# Side-chain edits in a minibinder against a Pseudoalteromonas ABC transporter protein

A loop phenylalanine, set among aliphatic and polar side chains, marked the binding site on the target, an ABC transporter domain-containing protein from Pseudoalteromonas. All structures and binding effects were computed rather than measured, and may be mistaken.

Target sequence: MNLSLRKIHHKLQGRDVFNNLNLEVQCGECCVIKGVSGSGKSLLFSMLCDIVRPQNGCVVYNNVCLPDMDKSQYYSYKKQTGAIFQLPALISNLTLKENLLLPLNQFCNDLSYQDKLKIIESKCEEIGLHNQLELRTDHLSIGMASLVGVIRATILQPSVIIWDSPICEVDCHWADYEINLIKNLKNSGVTQILFSNRRVISTLADSVYQLKSGLCYAA

Starting binder: MTRREMMIEALEEQFEELEKIDPNFDPDGYKVEEMSNEQMQSLIYVLAFYYPELAPDDDELYN

Structure prediction before any mutation:
């Protein structure tokens, strides 16, 4: 599955943020996008995830512009795209389990609650969270909250991962885990778009881009 | 209207629609008035990602 940005133009509050921005990410490619604070990384992340649609141009998934997709194509795009947010949306009263049900409830409505729970338990066992499913997420350390976001994004085994700021919210143990996950996803042929200024992340990439002045430049 | 007030309205609209879709959804569990702006924005992003029909129209909320 490939993902690209085509001729993106976007203004916020009268300021040009993107000016004819293009980016091509090939199937199975691990791509890193670098950029300073204020360069538009969060907005670009949101566009790739179809949270925000660009004012001009489009995001292209598997050679189809998102606005042109029929219902079946769009369902496939969302089911096959995992998004890892820098700040996981962990709210004081949501449990770990409730956060992991989000993708399953949206895309696996034919599964019983017990089948969804077995999937959650299996994924969580891999990283030692299987005994904490009823824990409220506001009681998690920042590192564990970050891991909830990772599991949530990967639980459906997506073909595309869009990851904002890997390793930034975790200690060195979990940073090594996330680095190994990126390597394993790459070896499995998963397409990855990683937003990071960290050199250790850039060394994992097949391609590196710099987001600057509303454009992506090959680095 | 402040950015925080806009985010609260966006979340309340998202919650109203979620109650129609998921009978187990409990909006009172979020305690929106106690959330930071960053927590609210992240929740708006996550809900918009997993429920595209709930995406707010105001792109100012995503920056």
């Amino acid at each position: 599955m490939n993902l690209s940005l085509r001729k993106i133009h976007h203004k916020l509050q009268g300021r040009d943020v993107f000016n004819n921005l293009n980016l091509e990410v090939q199937c199975g490619e691990c791509c890193v996008i670098k950029g300073v604070s204020g360069s538009g990384k969060s907005l670009l992340f949101s566009m790739l995830c179809d949270i925000v649609r660009p004012q001009n141009g489009c995001v292209v998934y598997n050679n189809v512009c998102l606005p042109d997709m029929d219902k079946s194509q769009y369902y496939s795009y969302k089911k096959q795209t995992g998004a890892i947010f820098q700040l996981p949306a962990l709210i004081s009263n949501l449990t770990l389990k409730e956060n992991l049900l989000l993708p399953l409830n949206q895309f696996c409505n034919d599964l019983s609650y017990q089948d969804k729970l077995k999937i959650i338990e299996s994924k969580c066992e891999e990283i030692g969270l299987h005994n904490q499913l009823e824990l409220r997420t506001d009681h998690l350390s920042i590192g564990m909250a970050s891991l909830v976001g990772v599991i949530r994004a990967t639980i459906l085994q997506p073909s595309v991962i869009i990851w904002d700021s890997p390793i930034c919210e975790v200690d060195c143990h979990w940073a090594d885990y996330e680095i190994n996950l990126i390597k394993n996803l790459k070896n499995s042929g998963v397409t990855q778009i990683l937003f990071s200024n960290r050199r250790v992340i850039s060394t994992l990439a097949d391609s590196v881009y710099q987001l600057k002045s509303g454009l992506c430049y090959a680095a | 209207m402040t950015r925080r007030e806009m985010m609260i309205e966006a979340l309340e609209e998202q919650f109203e629609e979620l109650e129609k879709i998921d009978p187990n959804f409990d909006p009172d569990g979020y305690k929106v008035e106690e959330m930071s702006n960053e927590q609210m924005q992240s929740l708006i992003y996550v809900l918009a990602f997993y429920y595209p029909e709930l995406a707010p129209d105001d792109d100012e909320l995503y920056n």

The 63-residue binder laid its second helix across target Phe85, with loops making contacts on either side. Every edit was made in the binder, and each variant was compared with the working design, the best up to that point.

## 1. Tyr50 to Lys, Tyr51 to Arg, Glu60 to Ala

In short, these edits likely weakened predicted binding. Binder Tyr50, in the second helix, had packed against target Leu102, Pro103 and Arg152, and Tyr51 against target Gln106, while Glu60 only grazed the target. The variant could not be placed reliably. Added positive charge near target Arg152 was one possible cause.

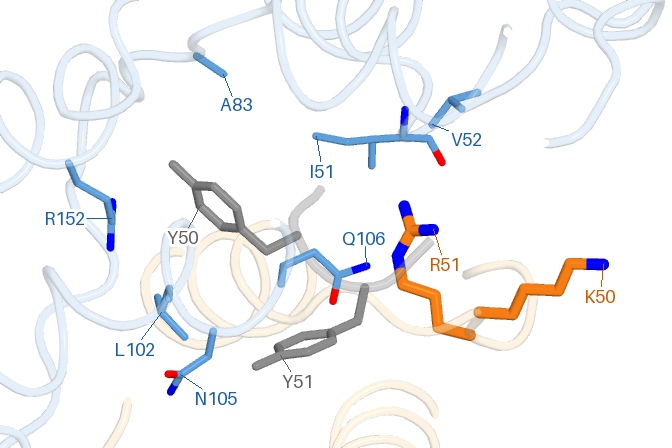
Tyr50 to Lys and Tyr51 to Arg overlaid on the earlier pose, with old side chains gray, new ones orange and target residues, including Leu102, Gln106 and Arg152, blue. These views use one predicted model apiece and draw its polar contacts as dashes; the discussion ignores those that don't recur across predictions.

## 2. Met35 to Phe, Tyr51 to Glu

For this pair, the predicted verdict was neutral. In the binder's loops, Phe35 gained packing on target Asn93, while Glu51 kept little of the tyrosine's contact with target Gln106. Gains and losses may have cancelled.

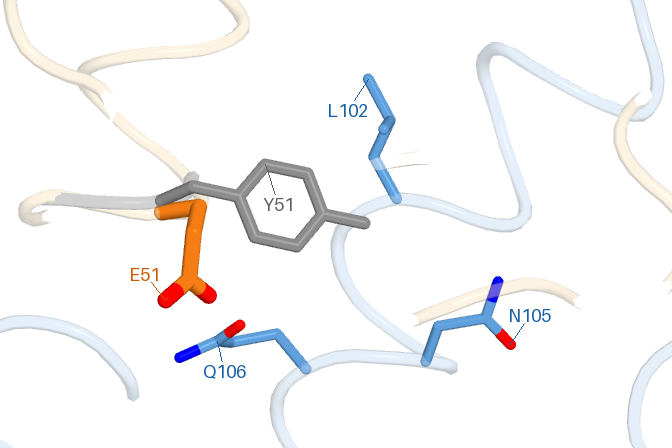
Tyr51 to Glu near target Leu102, Asn105 and Gln106.

## 3. Gly29 to Pro, Lys31 to Leu, Glu38 to Arg

Carrying these edits, the binder was essentially unchanged in predicted binding. Loop residue Pro29 traded glycine's backbone hydrogen bond to target Asn93 for packing on target Asn93 and Arg136. Leu31 made no lasting contact, and helical Arg38 loosened the packing on target Leu87.

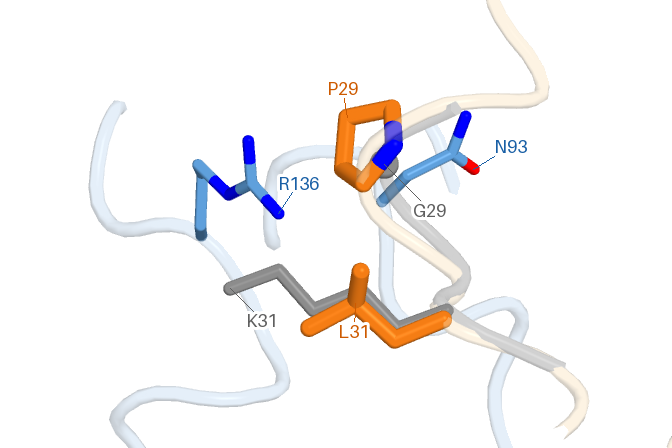
Gly29 to Pro and Lys31 to Leu near target Asn93 and Arg136, with the old binder overlaid on the new pose.

## 4. Tyr45 to Asn, Tyr51 to Arg

The computed effect on binding was neutral. Helical Asn45 still packed against target Ile51 and Phe85, suggesting that no ring was needed there. Binder Arg51 only brushed target Gln106. Its tolerance here pointed toward the other edits in variant 1, particularly the loss of Tyr50.

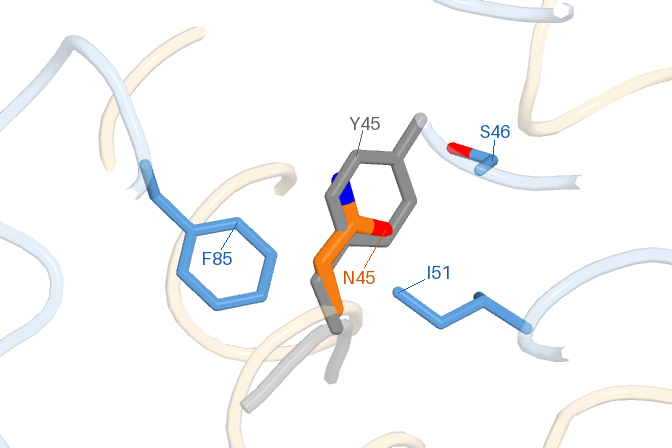
Tyr45 to Asn beside target Ser46, Ile51 and Phe85.

## 5. Glu60 to Asn, Asn63 to Ser

With these tail edits in place, the binder was expected to bind about as well. Position 60 remained in marginal contact with target Gln13. The shorter Ser63 lost asparagine's packing on target Leu12, apparently at little cost.

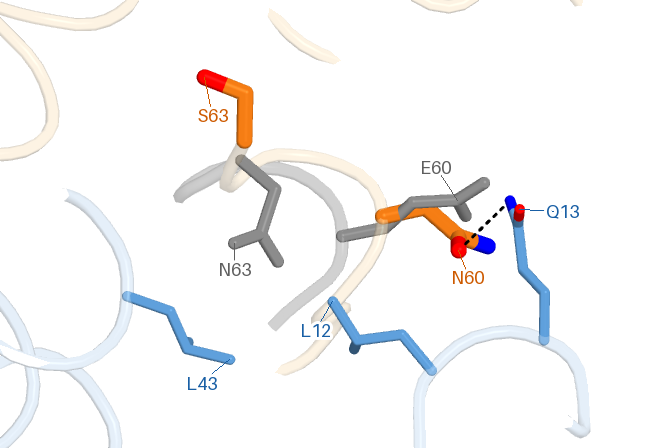
Glu60 to Asn and Asn63 to Ser near target Leu12 and Gln13.

## 6. Gln39 to Asn

The prediction, in brief, was no change in binding. Binder Gln39, in the second helix, had no persistent contact, and the shorter amide only grazed target Leu87.

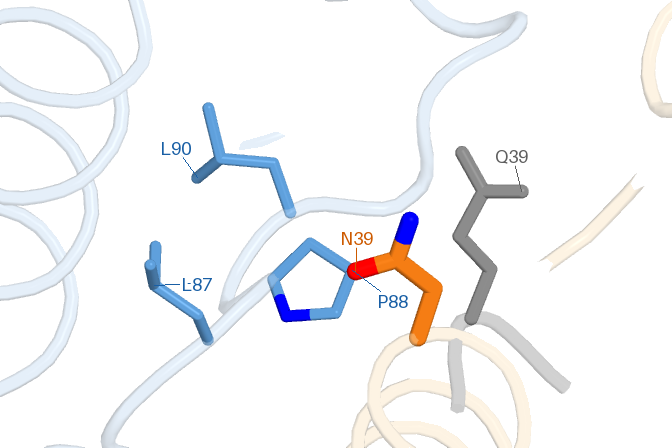
Gln39 to Asn near target Leu87, Pro88 and Leu90.

## 7. Tyr45 to Gln, Tyr62 to Ser

The modelled verdict on these edits was neutral, although the pose shifted. Binder Gln45 kept the packing on target Ile51 and Phe85 and added a hydrogen bond to target Ser46. In the tail, Ser62 gave up the ring's contacts with target Ile51 and Val52 and met target Leu12 instead, possibly offsetting a gain.

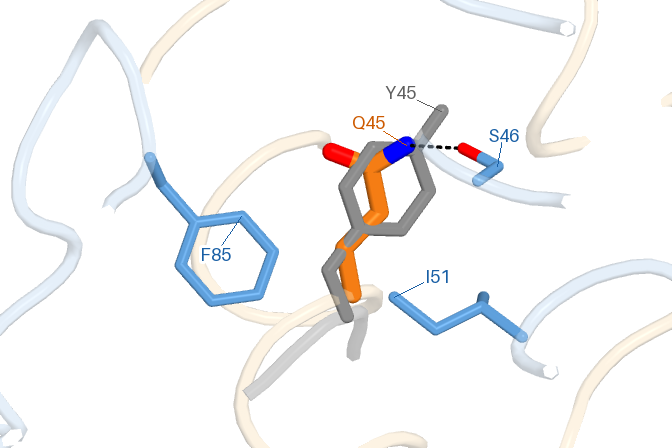
Tyr45 to Gln beside target Ser46, Ile51 and Phe85.

## 8. Tyr45 to Ile, Phe49 to Tyr, Glu60 to Gln

With these edits, predicted binding stayed level with the working design. The pose shifted, but Ile45 retained the packing on target Ile51 and Phe85. Helical Tyr49 stayed against target Cys49, Ile51, Ala83 and Phe85, losing contact with target Lys78 but hydrogen bonding to the backbone of target Thr81. The pocket seemed to accept either ring. Gln60 had no stable contact.

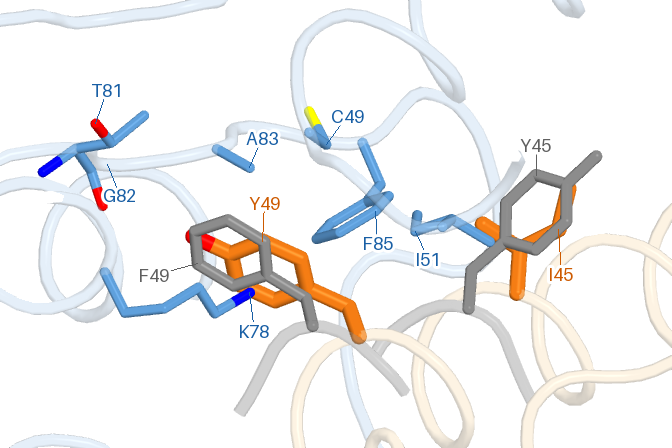
Phe49 to Tyr and Tyr45 to Ile near target Cys49, Ile51, Thr81 and Phe85.

## 9. Asn24 to Lys, Tyr45 to Gln

The predicted effect on binding was strongly favorable. Loop residue Asn24 had made no regular contact, whereas the long, positive Lys24 formed a salt bridge with target Glu98. Binder Gln45 hydrogen bonded to target Ser46 and kept packing on target Phe85. Because Gln45 had also appeared in neutral variant 7, the salt bridge was the likelier contributor, though neither edit was isolated. Both were carried forward.

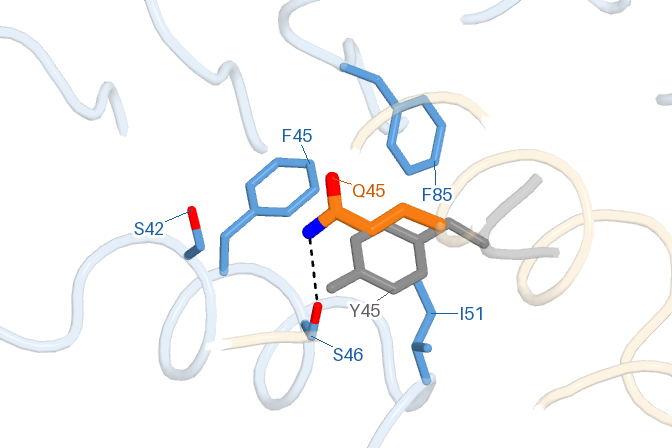
Tyr45 to Gln among target Ser42, Phe45, Ser46 and Phe85.

## 10. Val46 to Ala

With this edit, the binder was expected to bind better. Helical Val46 had packed on target Phe85 and Ile91, and alanine packed on target Phe85 and Ala89. Binder Phe25, Gln45 and Ala48 gained packing on target Ile91, Phe45 and Ile51, respectively. Removing valine's branch next to the backbone may have let the helix settle more snugly. Ala46 was retained.

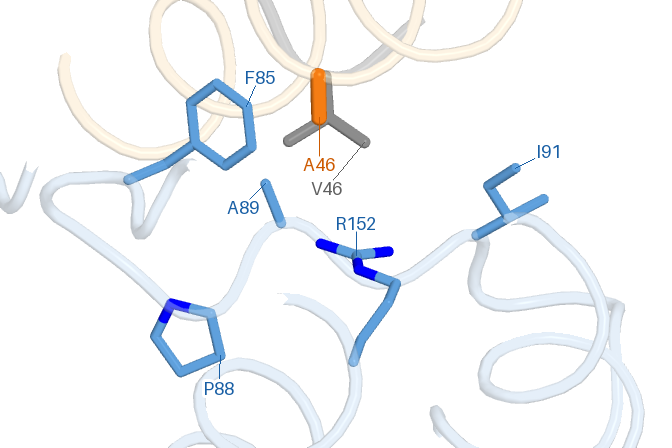
Val46 to Ala near target Phe85, Ala89 and Ile91.

## 11. Gln45 to Tyr, Glu60 to Tyr, Tyr62 to His

In short, predicted binding was much worse. Binder Tyr45 added packing but lost glutamine's hydrogen bonds to target Ser42 and Ser46. Tyr60 lost contact with target Leu12 and Gln13. His62 still touched target Leu43 and Val52, but lacked Tyr62's backbone hydrogen bonds to target Ser42 and Leu43 and its packing on target Ser46 and Ile51. Helix and tail may both have loosened.

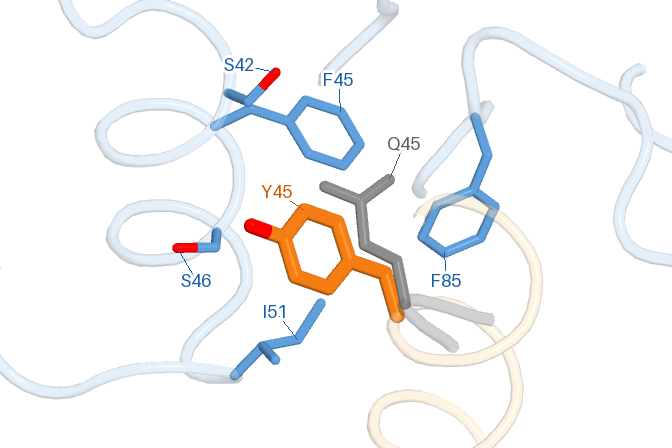
Gln45 to Tyr among target Ser42, Phe45, Ser46, Ile51 and Phe85.

## 12. Met6 to Lys, Leu43 to Tyr, Ala46 to Met

The computed verdict on these edits was favorable. Helical Leu43 had only skimmed target Ala89 and Leu90, while tyrosine packed on both and hydrogen bonded to the latter's backbone. Met46 kept alanine's contacts with target Phe85 and Ala89, so a longer, unbranched side chain apparently fitted too. Lys6, in the first helix, just reached target Gln13. Tyr43 offered the clearest explanation but was not tested alone. All three edits entered the working design.

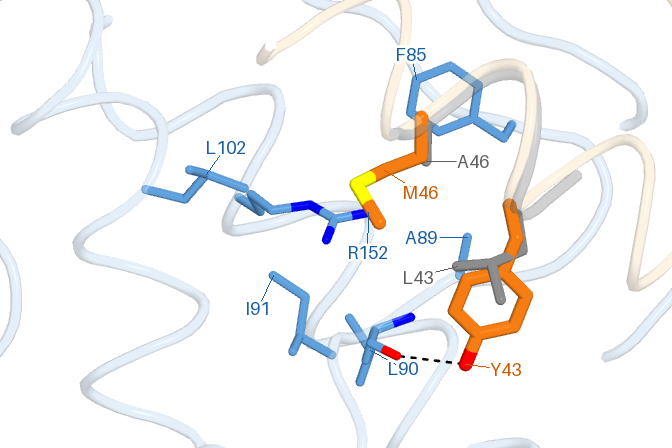
Leu43 to Tyr and Ala46 to Met near target Phe85, Ala89 and Leu90.

## 13. Lys6 to Tyr, Tyr51 to Ser

Carrying these edits, the binder was greatly impaired in predicted binding. Tyr6 lost a faint contact with target Gln13, and Ser51 lost tyrosine's packing on target Leu102 and Gln106. Glutamate and arginine had been tolerated at 51 in the starting design, so serine may have been too short, or the ring may have mattered more by now. Tyr6 could also have contributed.

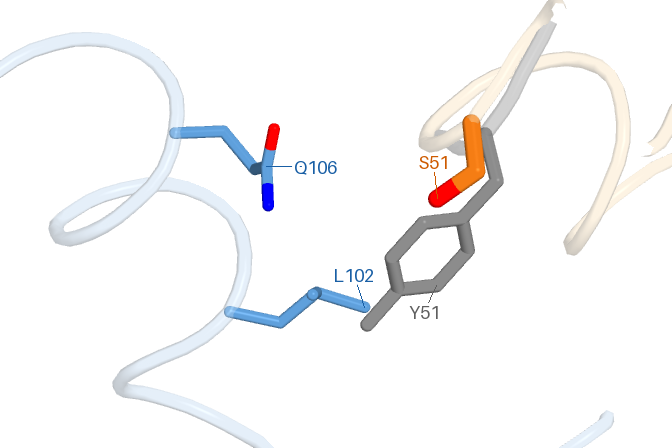
Tyr51 to Ser near target Leu102 and Gln106.

## 14. Lys24 to Tyr, Tyr50 to His

The modelled effect on binding was strongly detrimental. Binder Tyr24 lost the salt bridge to target Glu98 and a backbone hydrogen bond to target Asn93. Binder Tyr50 had packed on target Leu102, Pro103, Phe107 and Arg152, with a backbone hydrogen bond to target Gln106. The smaller, more polar histidine kept only the Leu102 contact. Either loss could have explained the decline.

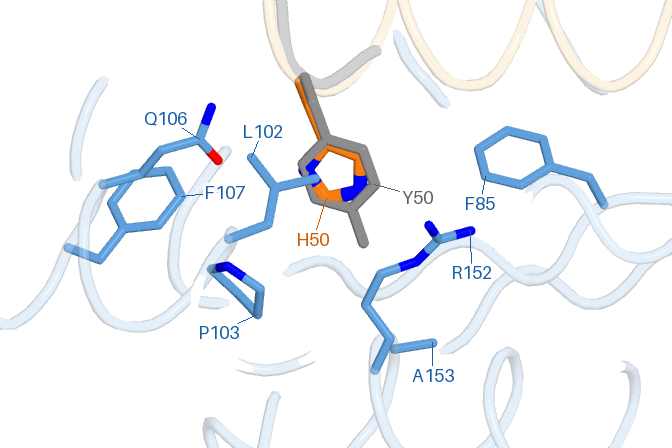
Tyr50 to His near target Leu102, Pro103, Gln106, Phe107 and Arg152.

## 15. Ser42 to Leu

With this edit alone, the binder was expected to bind far worse. Its helical Ser42 had packed on target Leu87 and hydrogen bonded to that residue's backbone. Leucine packed on target Gln86 and Leu87 but had no hydroxyl for the bond. Binder Glu38 and Gln39 also lost their packing on this loop, suggesting that the added bulk displaced them.

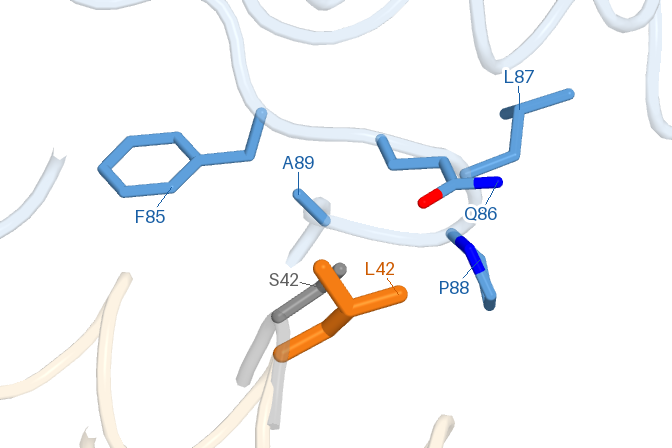
Ser42 to Leu beside target Gln86, Leu87 and Ala89.

## 16. Gln45 to Leu

The prediction here was, briefly, little change in binding. Binder Leu45 kept the packing on target Phe45, Ile51 and Phe85 but lost the hydrogen bonds to target Ser42 and Ser46. Those bonds therefore seemed dispensable when a similarly sized side chain filled the space.

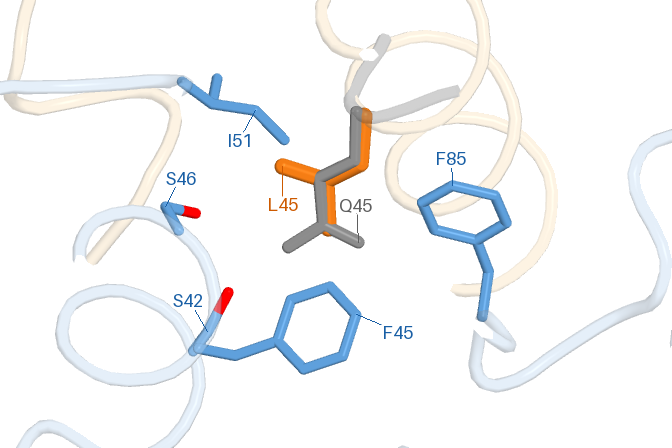
Gln45 to Leu among target Ser42, Phe45, Ser46, Ile51 and Phe85.

## 17. Asp26 to Ser, Gln45 to Tyr, Tyr50 to Val

For these edits, the predicted verdict was strongly unfavorable. Loop residue Ser26 lost aspartate's backbone hydrogen bond to target Asn93. Binder Tyr45 remained well packed and hydrogen bonded to the backbone of target Ser42. Val50 lost all of tyrosine's packing and only grazed target Gln106, making it the leading suspect.

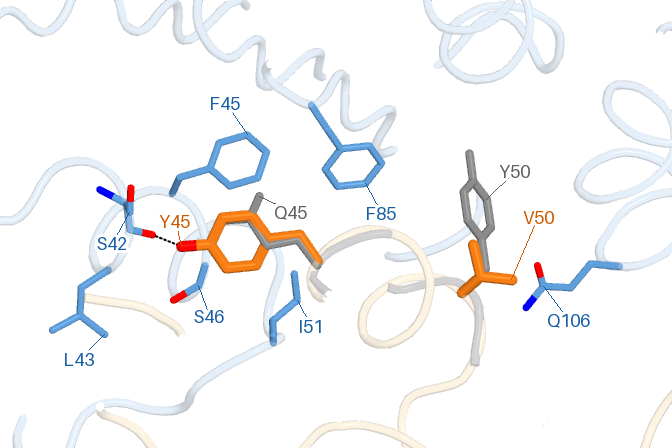
Gln45 to Tyr and Tyr50 to Val near target Ser42, Phe85 and Gln106.

## 18. Gln41 to Met, Ala48 to Ser, Phe49 to Met

Carrying these helix edits, the binder was impaired in predicted binding. Met41 lost glutamine's hydrogen bond to target Ser42, while Ser48 kept alanine's packing on target Ile51. Met49 held on to target Ala83 and Phe85 but lost target Cys49, Ile51 and Lys78. A flexible chain probably filled this pocket less well than a ring, though the edit was not isolated.

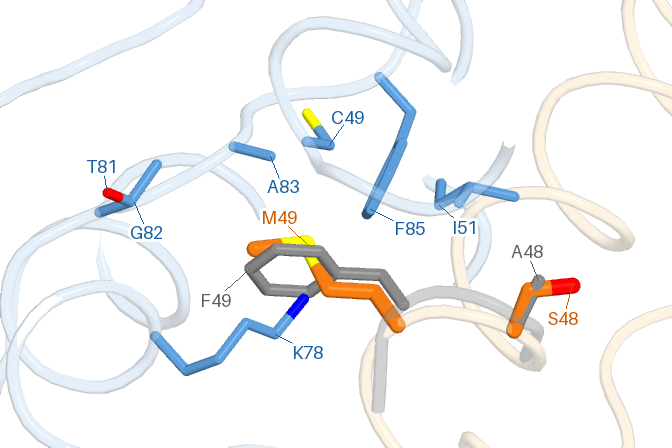
Phe49 to Met and Ala48 to Ser near target Cys49, Ile51, Lys78 and Phe85.

## Final design and target preferences

Variant 12 was the overall best, with a confidently modelled interface and much better predicted binding than the start. It carried Met6 to Lys, Asn24 to Lys, Leu43 to Tyr, Tyr45 to Gln and Val46 to Met.

Final binder: MTRREKMIEALEEQFEELEKIDPKFDPDGYKVEEMSNEQMQSYIQMLAFYYPELAPDDDELYN

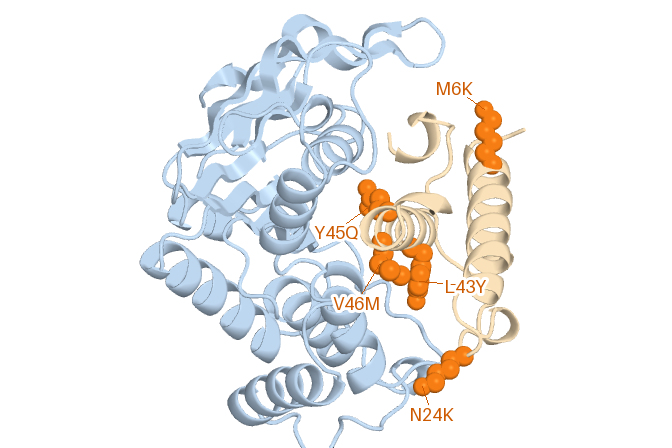
The final complex, with the target pale blue, the binder pale orange and side chains that differ from the start as orange spheres.

The predictions favored a helix anchored by an aromatic ring at binder position 49, against target Ile51 and Phe85, and tyrosine at 50, against target Leu102, Pro103 and Arg152. Binder Ser42 and Tyr43 suited the backbone of target Leu87 and Leu90, and Lys24 complemented target Glu98. Position 46 favored unbranched alanine or methionine, while 45 accepted polar or aliphatic side chains. Tyrosines at 51 and 62 appeared worth keeping, on less direct evidence.

The clearest edit to avoid was leucine at binder position 42. Every variant that replaced Tyr50, removed Lys24 or the ring at 49, or restored tyrosine at 45 was also predicted to bind worse, although other edits always accompanied these.